Improving a nanobody against a Brevundimonas DUF6950 domain-containing protein

Target, the DUF6950 domain-containing protein from Brevundimonas: MLDAFLETMAATPFVDGESDCALTLADWVMVATGFPDPASHLRGRYSTALQRERLVRAKGGLHAVVAECALLAGLRPASQPARGDVGTLRMGRQVLAGICTGQRWAVKSSRGVDVFFPDSVIFAWRVPHG

Starting nanobody, numbered sequentially along the chain: QVQLVESGGGLVQAGGSLRLSCAASGRTDGINLMGWFRQAPGKEREFVAVVHFVLDTEDYAHSVKGRFTISRDNAKNTVYLQMNSLKPEDTAVYYCAVLKVISPESYFEYWGQGTQVTVSS

The two are predicted to dock like this:
């Protein structure tokens, strides 16, 4: 299930407000759990990087945006991230939203998907296995 | 510290209406989201309706769209849930919840004690 999703994620263009870093996590949660879209309040609300950055800043940062969606989806904290879990990651001065692949994390990017070891995991949420 | 007090629950016949109220008090700056979740016996707690404070928009679970309306008092940190056309399936403990953002990397969830809503056939 996750491998097939990551292939789709890699082949999908990065589009602000449709298929971006945070909305891709919401897409994964929908696929994995069958729950309604936890990011429905965000879809189509911005269409440029500048609009996205303004919205995220107004909400208190990317971590807050992801936490909001996790709360709406009823996800529980995951103190030990596992394959398929979602989370927020630190890489240098950047906060990123990603899906745990086991030891590394997949993040939606303008070139498809980047998979890496983050500097740290800020917070992770358990995505139940389907 | 945010304290949440729910009120307005009770017993009502199917097809009836109830209005829930939740008042937030304490350190209420930085509230990002406020609204209602519910938990029926033997089921997981689920999202019902929220107000997104930053966007100033409302969001609803599909099961309650068109029947429930969430609103907020602009002068207070209070949200209301007007529940119309109630069904036995709406029977649950209804919890008020707040997501408060402290910093770009930190937030808190606050939950009320819950108010029982029972819909009889």
């Amino acid at each position: 299930m996750l491998d097939a999703f990551l292939e789709t994620m890699a082949a999908t263009p990065f589009v602000d407000g449709e298929s971006d870093c945070a909305l891709t996590l919401a897409d994964w949660v929908m696929v994995a759990t069958g729950f309604p879209d936890p990011a429905s309040h965000l879809r189509g609300r911005y269409s440029t990087a500048l609009q996205r950055e303004r919205l995220v800043r107004a909400k208190g940062g990317l971590h807050a945006v992801v936490a909001e969606c996790a709360l709406l989806a009823g996800l529980r904290p995951a103190s030990q991230p596992a394959r398929g879990d979602v989370g927020t990651l630190r890489m240098g001065r950047q906060v990123l939203a990603g899906i745990c692949t086991g030891q590394r994390w997949a993040v939606k990017s303008s070139r498809g998907v980047d998979v890496f070891f983050p500097d740290s995991v800020i917070f992770a949420w358990r995505v139940p296995h389907g | 510290q945010v304290q949440l007090v729910e009120s307005g629950g009770g017993l009502v016949q199917a097809g009836g209406s109830l209005r829930l109220s939740c008042a937030a008090s304490g350190r209420t700056d930085g509230i990002n989201l406020m609204g209602w979740f519910r938990q029926a016996p033997g089921k997981e707690r689920e999202f019902v309706a929220v107000v997104h404070f930053v966007l100033d928009t409302e969001d609803y679970a599909h099961s309650v769209k068109g029947r429930f309306t969430i609103s907020r008092d602009n002068a207070k940190n209070t949200v209301y849930l007007q529940m119309n056309s109630l069904k036995p399936e709406d029977t649950a403990v209804y919890y008020c919840a707040v997501l408060k953002v402290i910093s770009p990397e930190s937030y808190f969830e606050y939950w009320g004690q819950g108010t029982q809503v029972t819909v009889s056939s």

All structures and outcomes here are computed predictions, and none has been checked by measurement.

1. Under V54F and V101T, the nanobody's predicted affinity moves downward. In CDR2, Phe54 reaches only the target residues that valine already covers, Ala58 and Lys59. In CDR3, Thr101 keeps the target's Ala64 but lets go of Gly60. Extra bulk finds no new partner while a small nonpolar contact shrinks, and either could be the cost. The starting design remains the current lead.

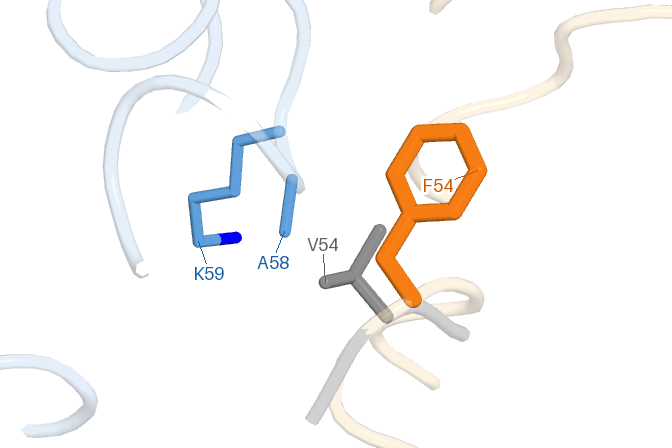
V54F beside the target's Ala58 and Lys59, with the old side chain gray, the new one orange and target residues blue. Dashes in these pictures mark polar contacts in a single prediction; a bond that most other predictions lack is treated as absent in the text.

2. The pair L33V and Y107H improves predicted affinity for the target. Tyr107 in CDR3 lies against the target's His63, Ala67 and Trp125. The smaller histidine keeps the last two, adds Phe123 and hydrogen-bonds to His63, which plausibly suits this partly polar, partly aromatic patch. In CDR1, Val33 keeps the target's Glu68 but gives up Leu72, while the binder's Glu109 picks up target Leu71. Both swaps go into the current lead.

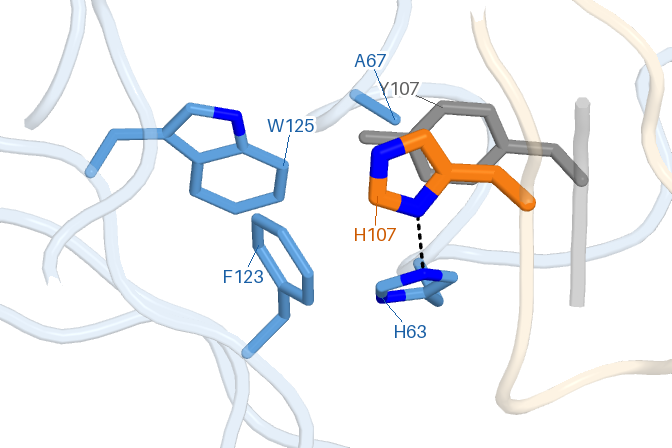
Y107H among the target's His63, Ala67, Phe123 and Trp125.

3. The binder with G30N, N32L, K100R and F108E is expected to bind more avidly than the current lead. Asn32 in CDR1 offers a hydrogen bond to the backbone of target Lys59. Leucine trades that for contact with Lys59, Ala64 and Glu68, probably covering the alanine and the carbon stems of the two charged residues. Binder positions 30, 100 and 108 have no lasting target contact before or after, so Leu32 is the likeliest contributor, though it is not tested alone. All four are carried forward.

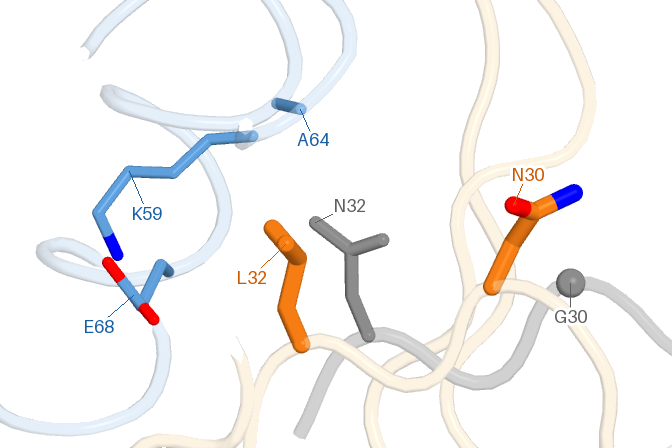
N32L and G30N, with the target's Lys59, Ala64 and Glu68.

4. In this model, L32N, V33L, V101T and H107F appear to leave the binder far worse at binding. Asn32 and Thr101 both hydrogen-bond to the target's Lys59 backbone, and Leu33 regains target Leu72. However, Asn32 loses the target's Ala64 and displaces no obvious weak link, Phe107 cannot hydrogen-bond to its His63, and the binder's His52 loses a bond to target Glu68, which now bonds to Asn32. The new polar contacts seem a poor exchange, so the current lead stays.

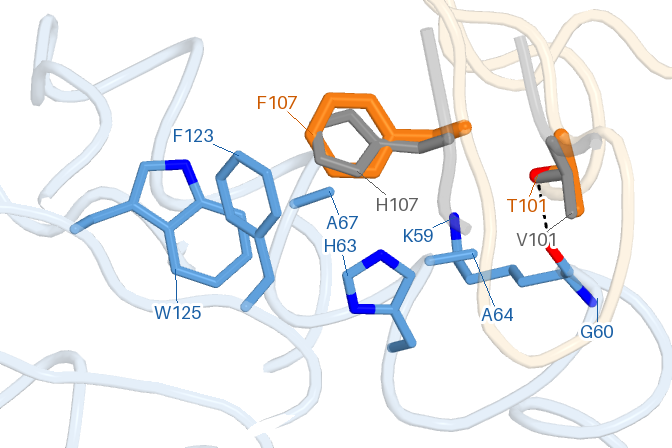
H107F and V101T, with the target's Lys59, His63, Ala64, Phe123 and Trp125.

5. With L32F and L99Y, modelled affinity drops steeply. Phe32 holds only Lys59 of leucine's target partners. In CDR3, Tyr99 extends beyond the target's Ala67 and Leu71 to Glu68 and Ala64, hydrogen-bonding to the latter's backbone. Two large rings may be too much for this stretch of helix. The variant is dropped.

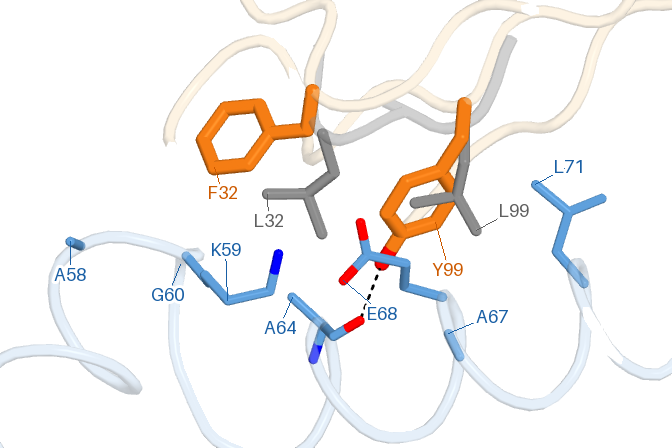
L99Y and L32F near the target's Lys59, Ala64, Ala67, Glu68 and Leu71.

6. The set V33I, D59S, L99Q and V101L leaves predicted affinity about as it is. Ile33 settles against the target's Glu68, Leu71 and Leu72, and Leu101 adds Gly60. Gln99 keeps leucine's partners and hydrogen-bonds to the target's Ala67 backbone. Meanwhile, Ser59 in CDR2 loses aspartate's hydrogen bond to target Ser40, and the binder's Leu32 slips off target Lys59. Gains and losses may cancel, and the current lead is kept.

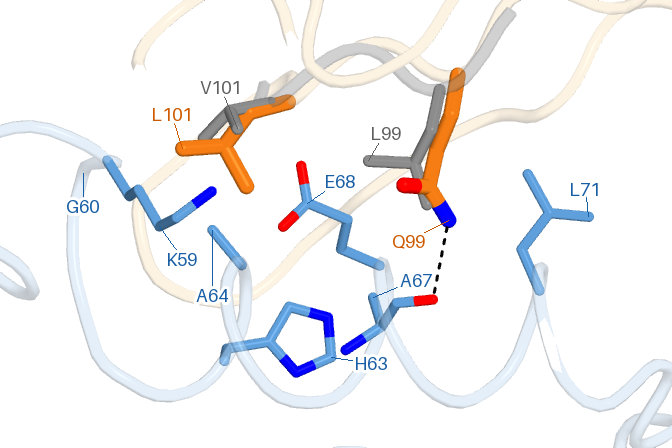
L99Q and V101L, with the target's Gly60, Ala64, Ala67 and Leu71.

7. A binder carrying V50G and E109V should bind less avidly than the current lead, by this prediction. Glycine removes the CDR2 side chain resting on target Leu72, and Val109 only grazes target Leu71, which the longer glutamate reaches. The binder's Leu32 also loses the target's Ala64 and Glu68. Uncovering the two leucines is a likely cost, and neither swap is kept.

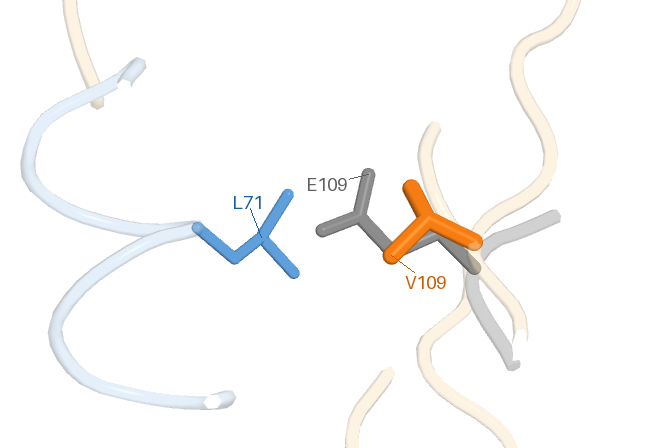
E109V next to the target's Leu71.

8. In the model, N30G, L32N, H107Y and E108F make the binder much worse at binding. All four restore starting residues, removing Leu32's contact with the target's Lys59, Ala64 and Glu68, and the histidine that bonds to target His63. The variant cannot be placed reliably, so its contacts are unknown. The current lead stands.

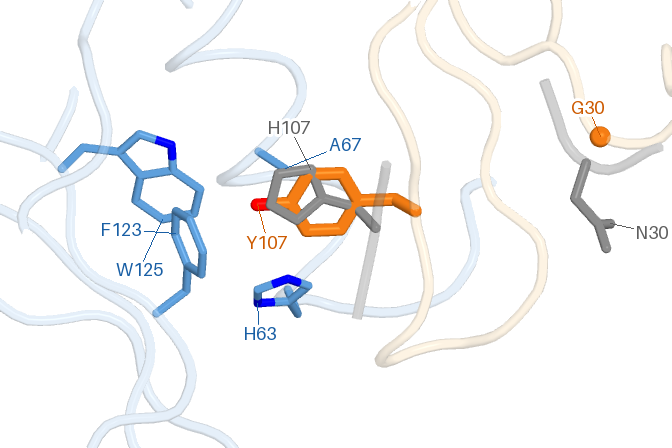
H107Y and N30G, with the target's His63, Ala67, Phe123 and Trp125.

9. Under L32H and E109M, computed affinity goes down. Met109 touches target Leu71 just as glutamate does. His32 hydrogen-bonds to the target's Lys59 backbone but abandons Ala64 and Glu68, and the binder's Leu55 loses target His41. This again suggests that a backbone bond from position 32 is worth less than leucine's wider coverage. Both swaps are discarded.

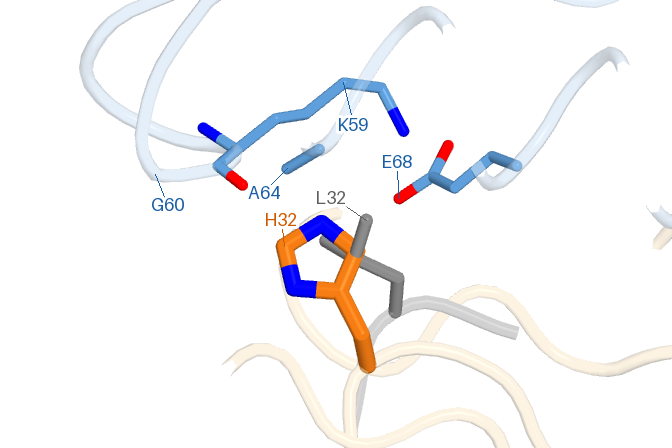
L32H near the target's Lys59, Gly60, Ala64 and Glu68.

10. Swapping in L55E and H107W leaves predicted affinity roughly unchanged. In CDR2, Glu55 gives up leucine's contact with target His41 and forms a salt bridge with Lys59, but also sits near the like-charged Glu68. Trp107 covers the same target residues as histidine without the bond to His63, so that bond looks dispensable, at least in this pairing. The current lead carries on.

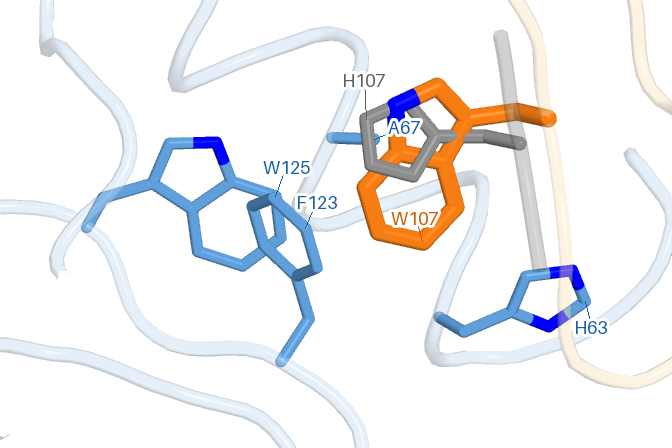
H107W among the target's His63, Ala67, Phe123 and Trp125.

11. With D59V and S106K, the binder is predicted to hold the target less tightly. Val59 leans on target His41 but cannot make aspartate's hydrogen bond to Ser40. Lys106 in CDR3, like serine, only brushes target His63. The binder's Leu32 also loses the target's Ala64 and Glu68, and its His52 loses His41. Since variant 6 holds level without the Ser40 bond, these wider shifts may matter more. Neither swap stays.

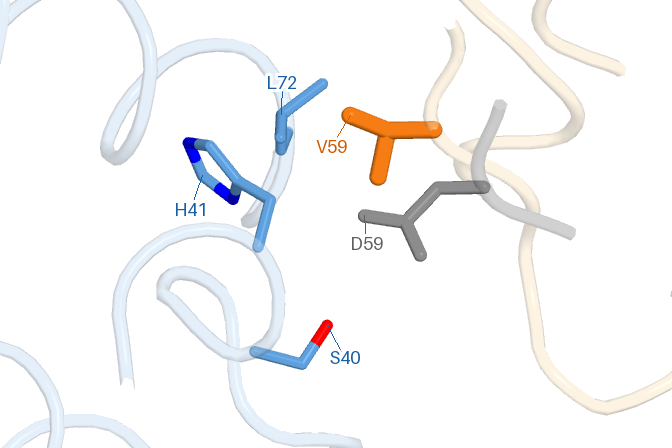
D59V beside the target's Ser40, His41 and Leu72.

12. In this model, T57P, P104R, S106N and E109R appear to damage binding badly. The original residues at 57, 104 and 106 only skim the target, while Glu109 rests on its Leu71. No dependable arrangement emerges, so contacts cannot explain the result. Adding one proline and removing another could reshape CDR2 and CDR3. The variant is set aside.

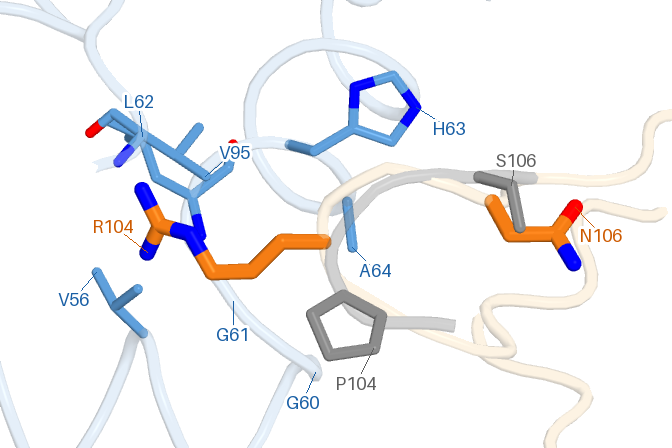
P104R and S106N laid onto the earlier design's pose, near the target's Gly60, His63 and Val95.

13. Under H52R, D59N, V101S and E105I, predicted affinity falls a long way. In CDR2, Arg52 turns histidine's hydrogen bond with target Glu68 into a salt bridge and bonds to His41, but brings positive charge close to Lys59. Asn59 loses the target's Ser40 bond, and Ser101 leaves its Ala64. In CDR3, Ile105 keeps target Ile122 but forfeits Val95 and the salt bridge to Arg90. The new ion pair apparently cannot cover so many losses, and the current lead remains.

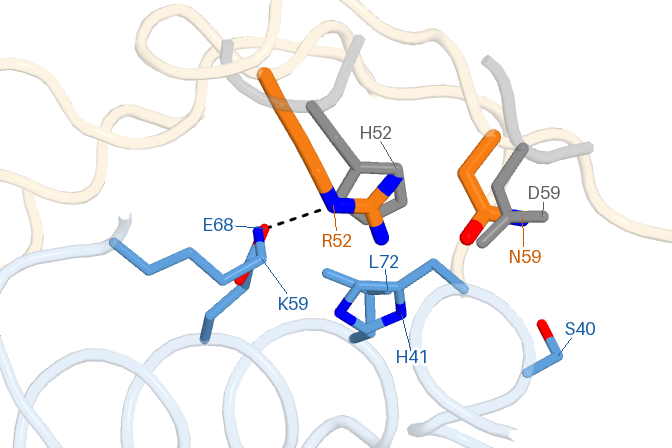
H52R and D59N, with the target's Ser40, His41, Lys59 and Glu68.

14. The combination L32V, T57V, D59E and L99A weakens predicted affinity. Glu59 preserves the bond to target Ser40, and position 57 still just grazes target Arg45. Val32 and Ala99, however, hardly reach the target surface that the leucines cover, from Lys59 to Leu71. Being nonpolar is probably not enough here without the length. None is kept.

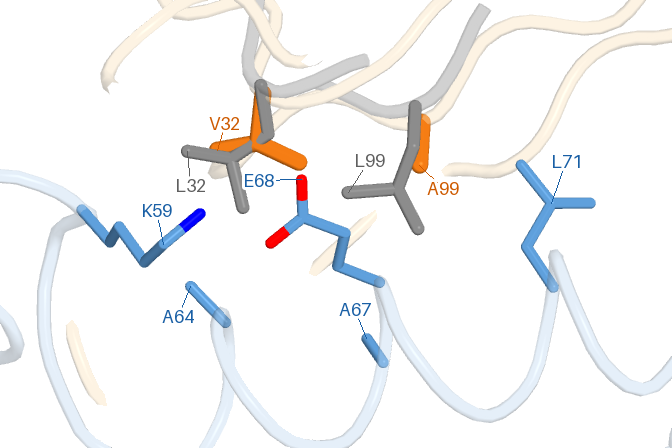
L32V and L99A facing the target's Lys59, Ala64, Ala67, Glu68 and Leu71.

15. The binder with D59N, L99S, E105F and H107R is expected to bind far less avidly than the current lead. These replace the residues serving the target's Ser40, Leu71, Arg90 and His63, respectively. The model finds no trustworthy placement, so the loss cannot be traced to any one swap. The variant is dropped.

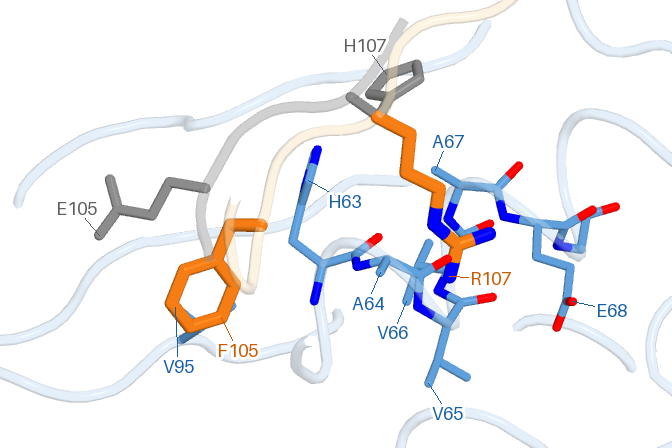
H107R and E105F laid onto the earlier design's pose, near the target's His63, Ala67 and Val95.

16. In the model, N30G, L32N, V101I and E108A leave the binder much poorer at binding. Leu32 and Val101 both cover target Ala64 in the current lead, while positions 30 and 108 make no stable contact. The new binding geometry is too uncertain to read, though this is another steep fall that includes a return to Asn32. The current lead is unchanged.

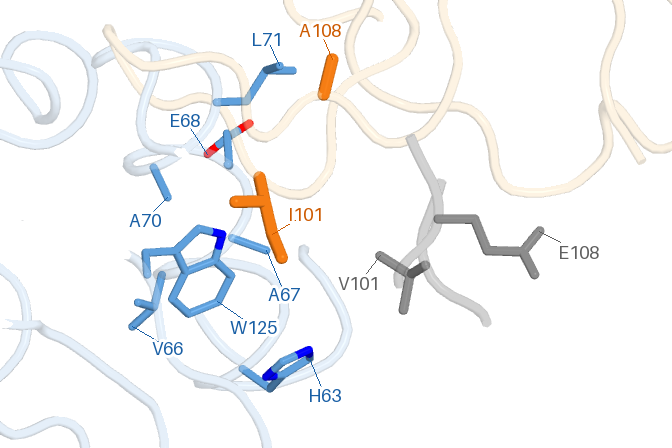
V101I and E108A laid onto the earlier design's pose, near the target's His63, Ala67, Leu71 and Trp125.

17. Under V33Y and L99F, modelled affinity declines sharply. Val33 just brushes the target's Glu68 and Leu71, and Leu99 sits on its Ala67 and Leu71. The variant has no convincing bound position, so crowding by the two rings is only a guess, although it fits variant 5. Neither swap is taken.

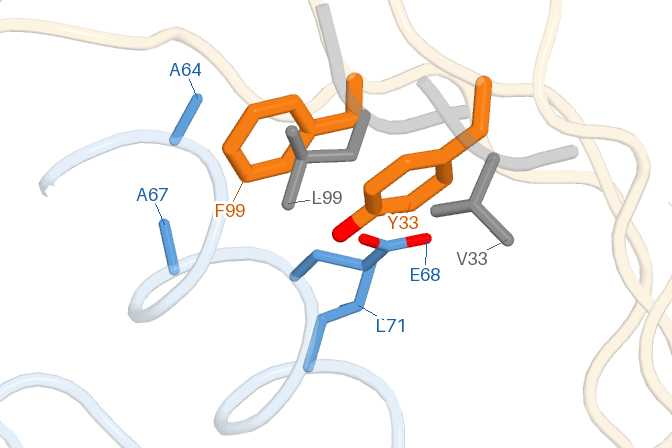
L99F and V33Y, with the target's Ala64, Ala67, Glu68 and Leu71.

18. The pair V54I and E105P greatly weakens predicted affinity. Ile54 keeps valine's contacts with the target's Ala58 and Lys59. Pro105 retains target Ile122 and gains His63, including a backbone hydrogen bond, but loses Val95 and the Arg90 salt bridge. The binder's Leu99 also shifts from target Leu71 to Glu68. The missing charge and a stiffer loop are both plausible causes, and the current lead is retained.

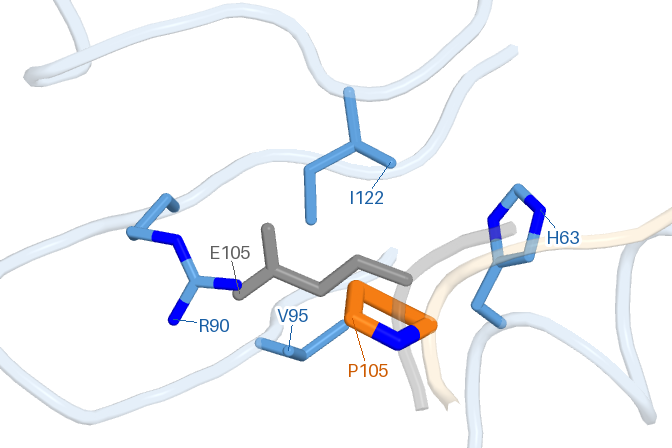
E105P with the target's His63, Arg90, Val95 and Ile122.

The best design overall is variant 3, carrying G30N, N32L, L33V, K100R, Y107H and F108E. It is predicted to bind far better than the start, with a confidently modelled interface.

Final sequence: QVQLVESGGGLVQAGGSLRLSCAASGRTDNILVMGWFRQAPGKEREFVAVVHFVLDTEDYAHSVKGRFTISRDNAKNTVYLQMNSLKPEDTAVYYCAVLRVISPESHEEYWGQGTQVTVSS

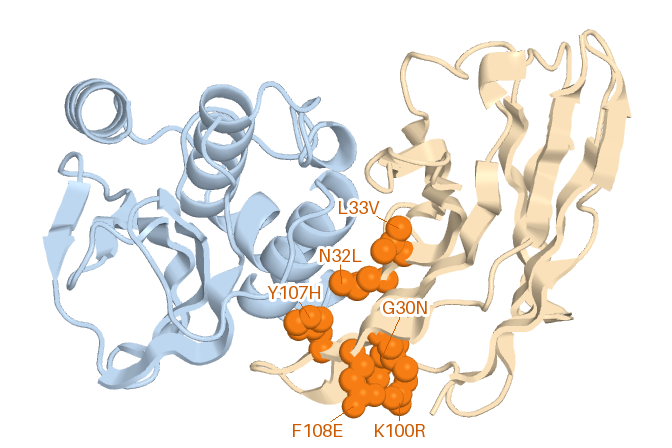
The whole final complex, with the target pale blue, the binder pale orange and side chains that differ from the start as orange spheres.

So what does this target want? Every variant combines swaps, so single-position preferences are inferences. The predictions favor medium-sized nonpolar side chains along the target's helical face: Leu32 across Lys59, Ala64 and Glu68, Leu99 on Ala67 and Leu71, and Val101 on Ala64. Leu32 has the most consistent support, since every variant replacing it does worse. Glutamine at 99 and leucine at 101 appear tolerable in combination. The target's Leu71 and Leu72 are best kept covered, here with help from the binder's Val50, Glu109 and framework residues Phe37, Phe47 and Trp111.

Around that core, the predictions favor an acid at binder position 105 facing target Arg90, and histidine, or possibly tryptophan, at 107 against the target's His63, Phe123 and Trp125. In CDR2, His52 links the target's His41 and Glu68, Val54 and Leu55 flank its Lys59, and Asp59 bonds to its Ser40, though positions 55 and 59 allow some variation.

The models argue against aromatic rings or very short side chains at 32 and 99, against stripping Val50, and against removing Glu105's charge. They also give little reason to trade nonpolar coverage for a hydrogen bond to the target's Lys59 backbone.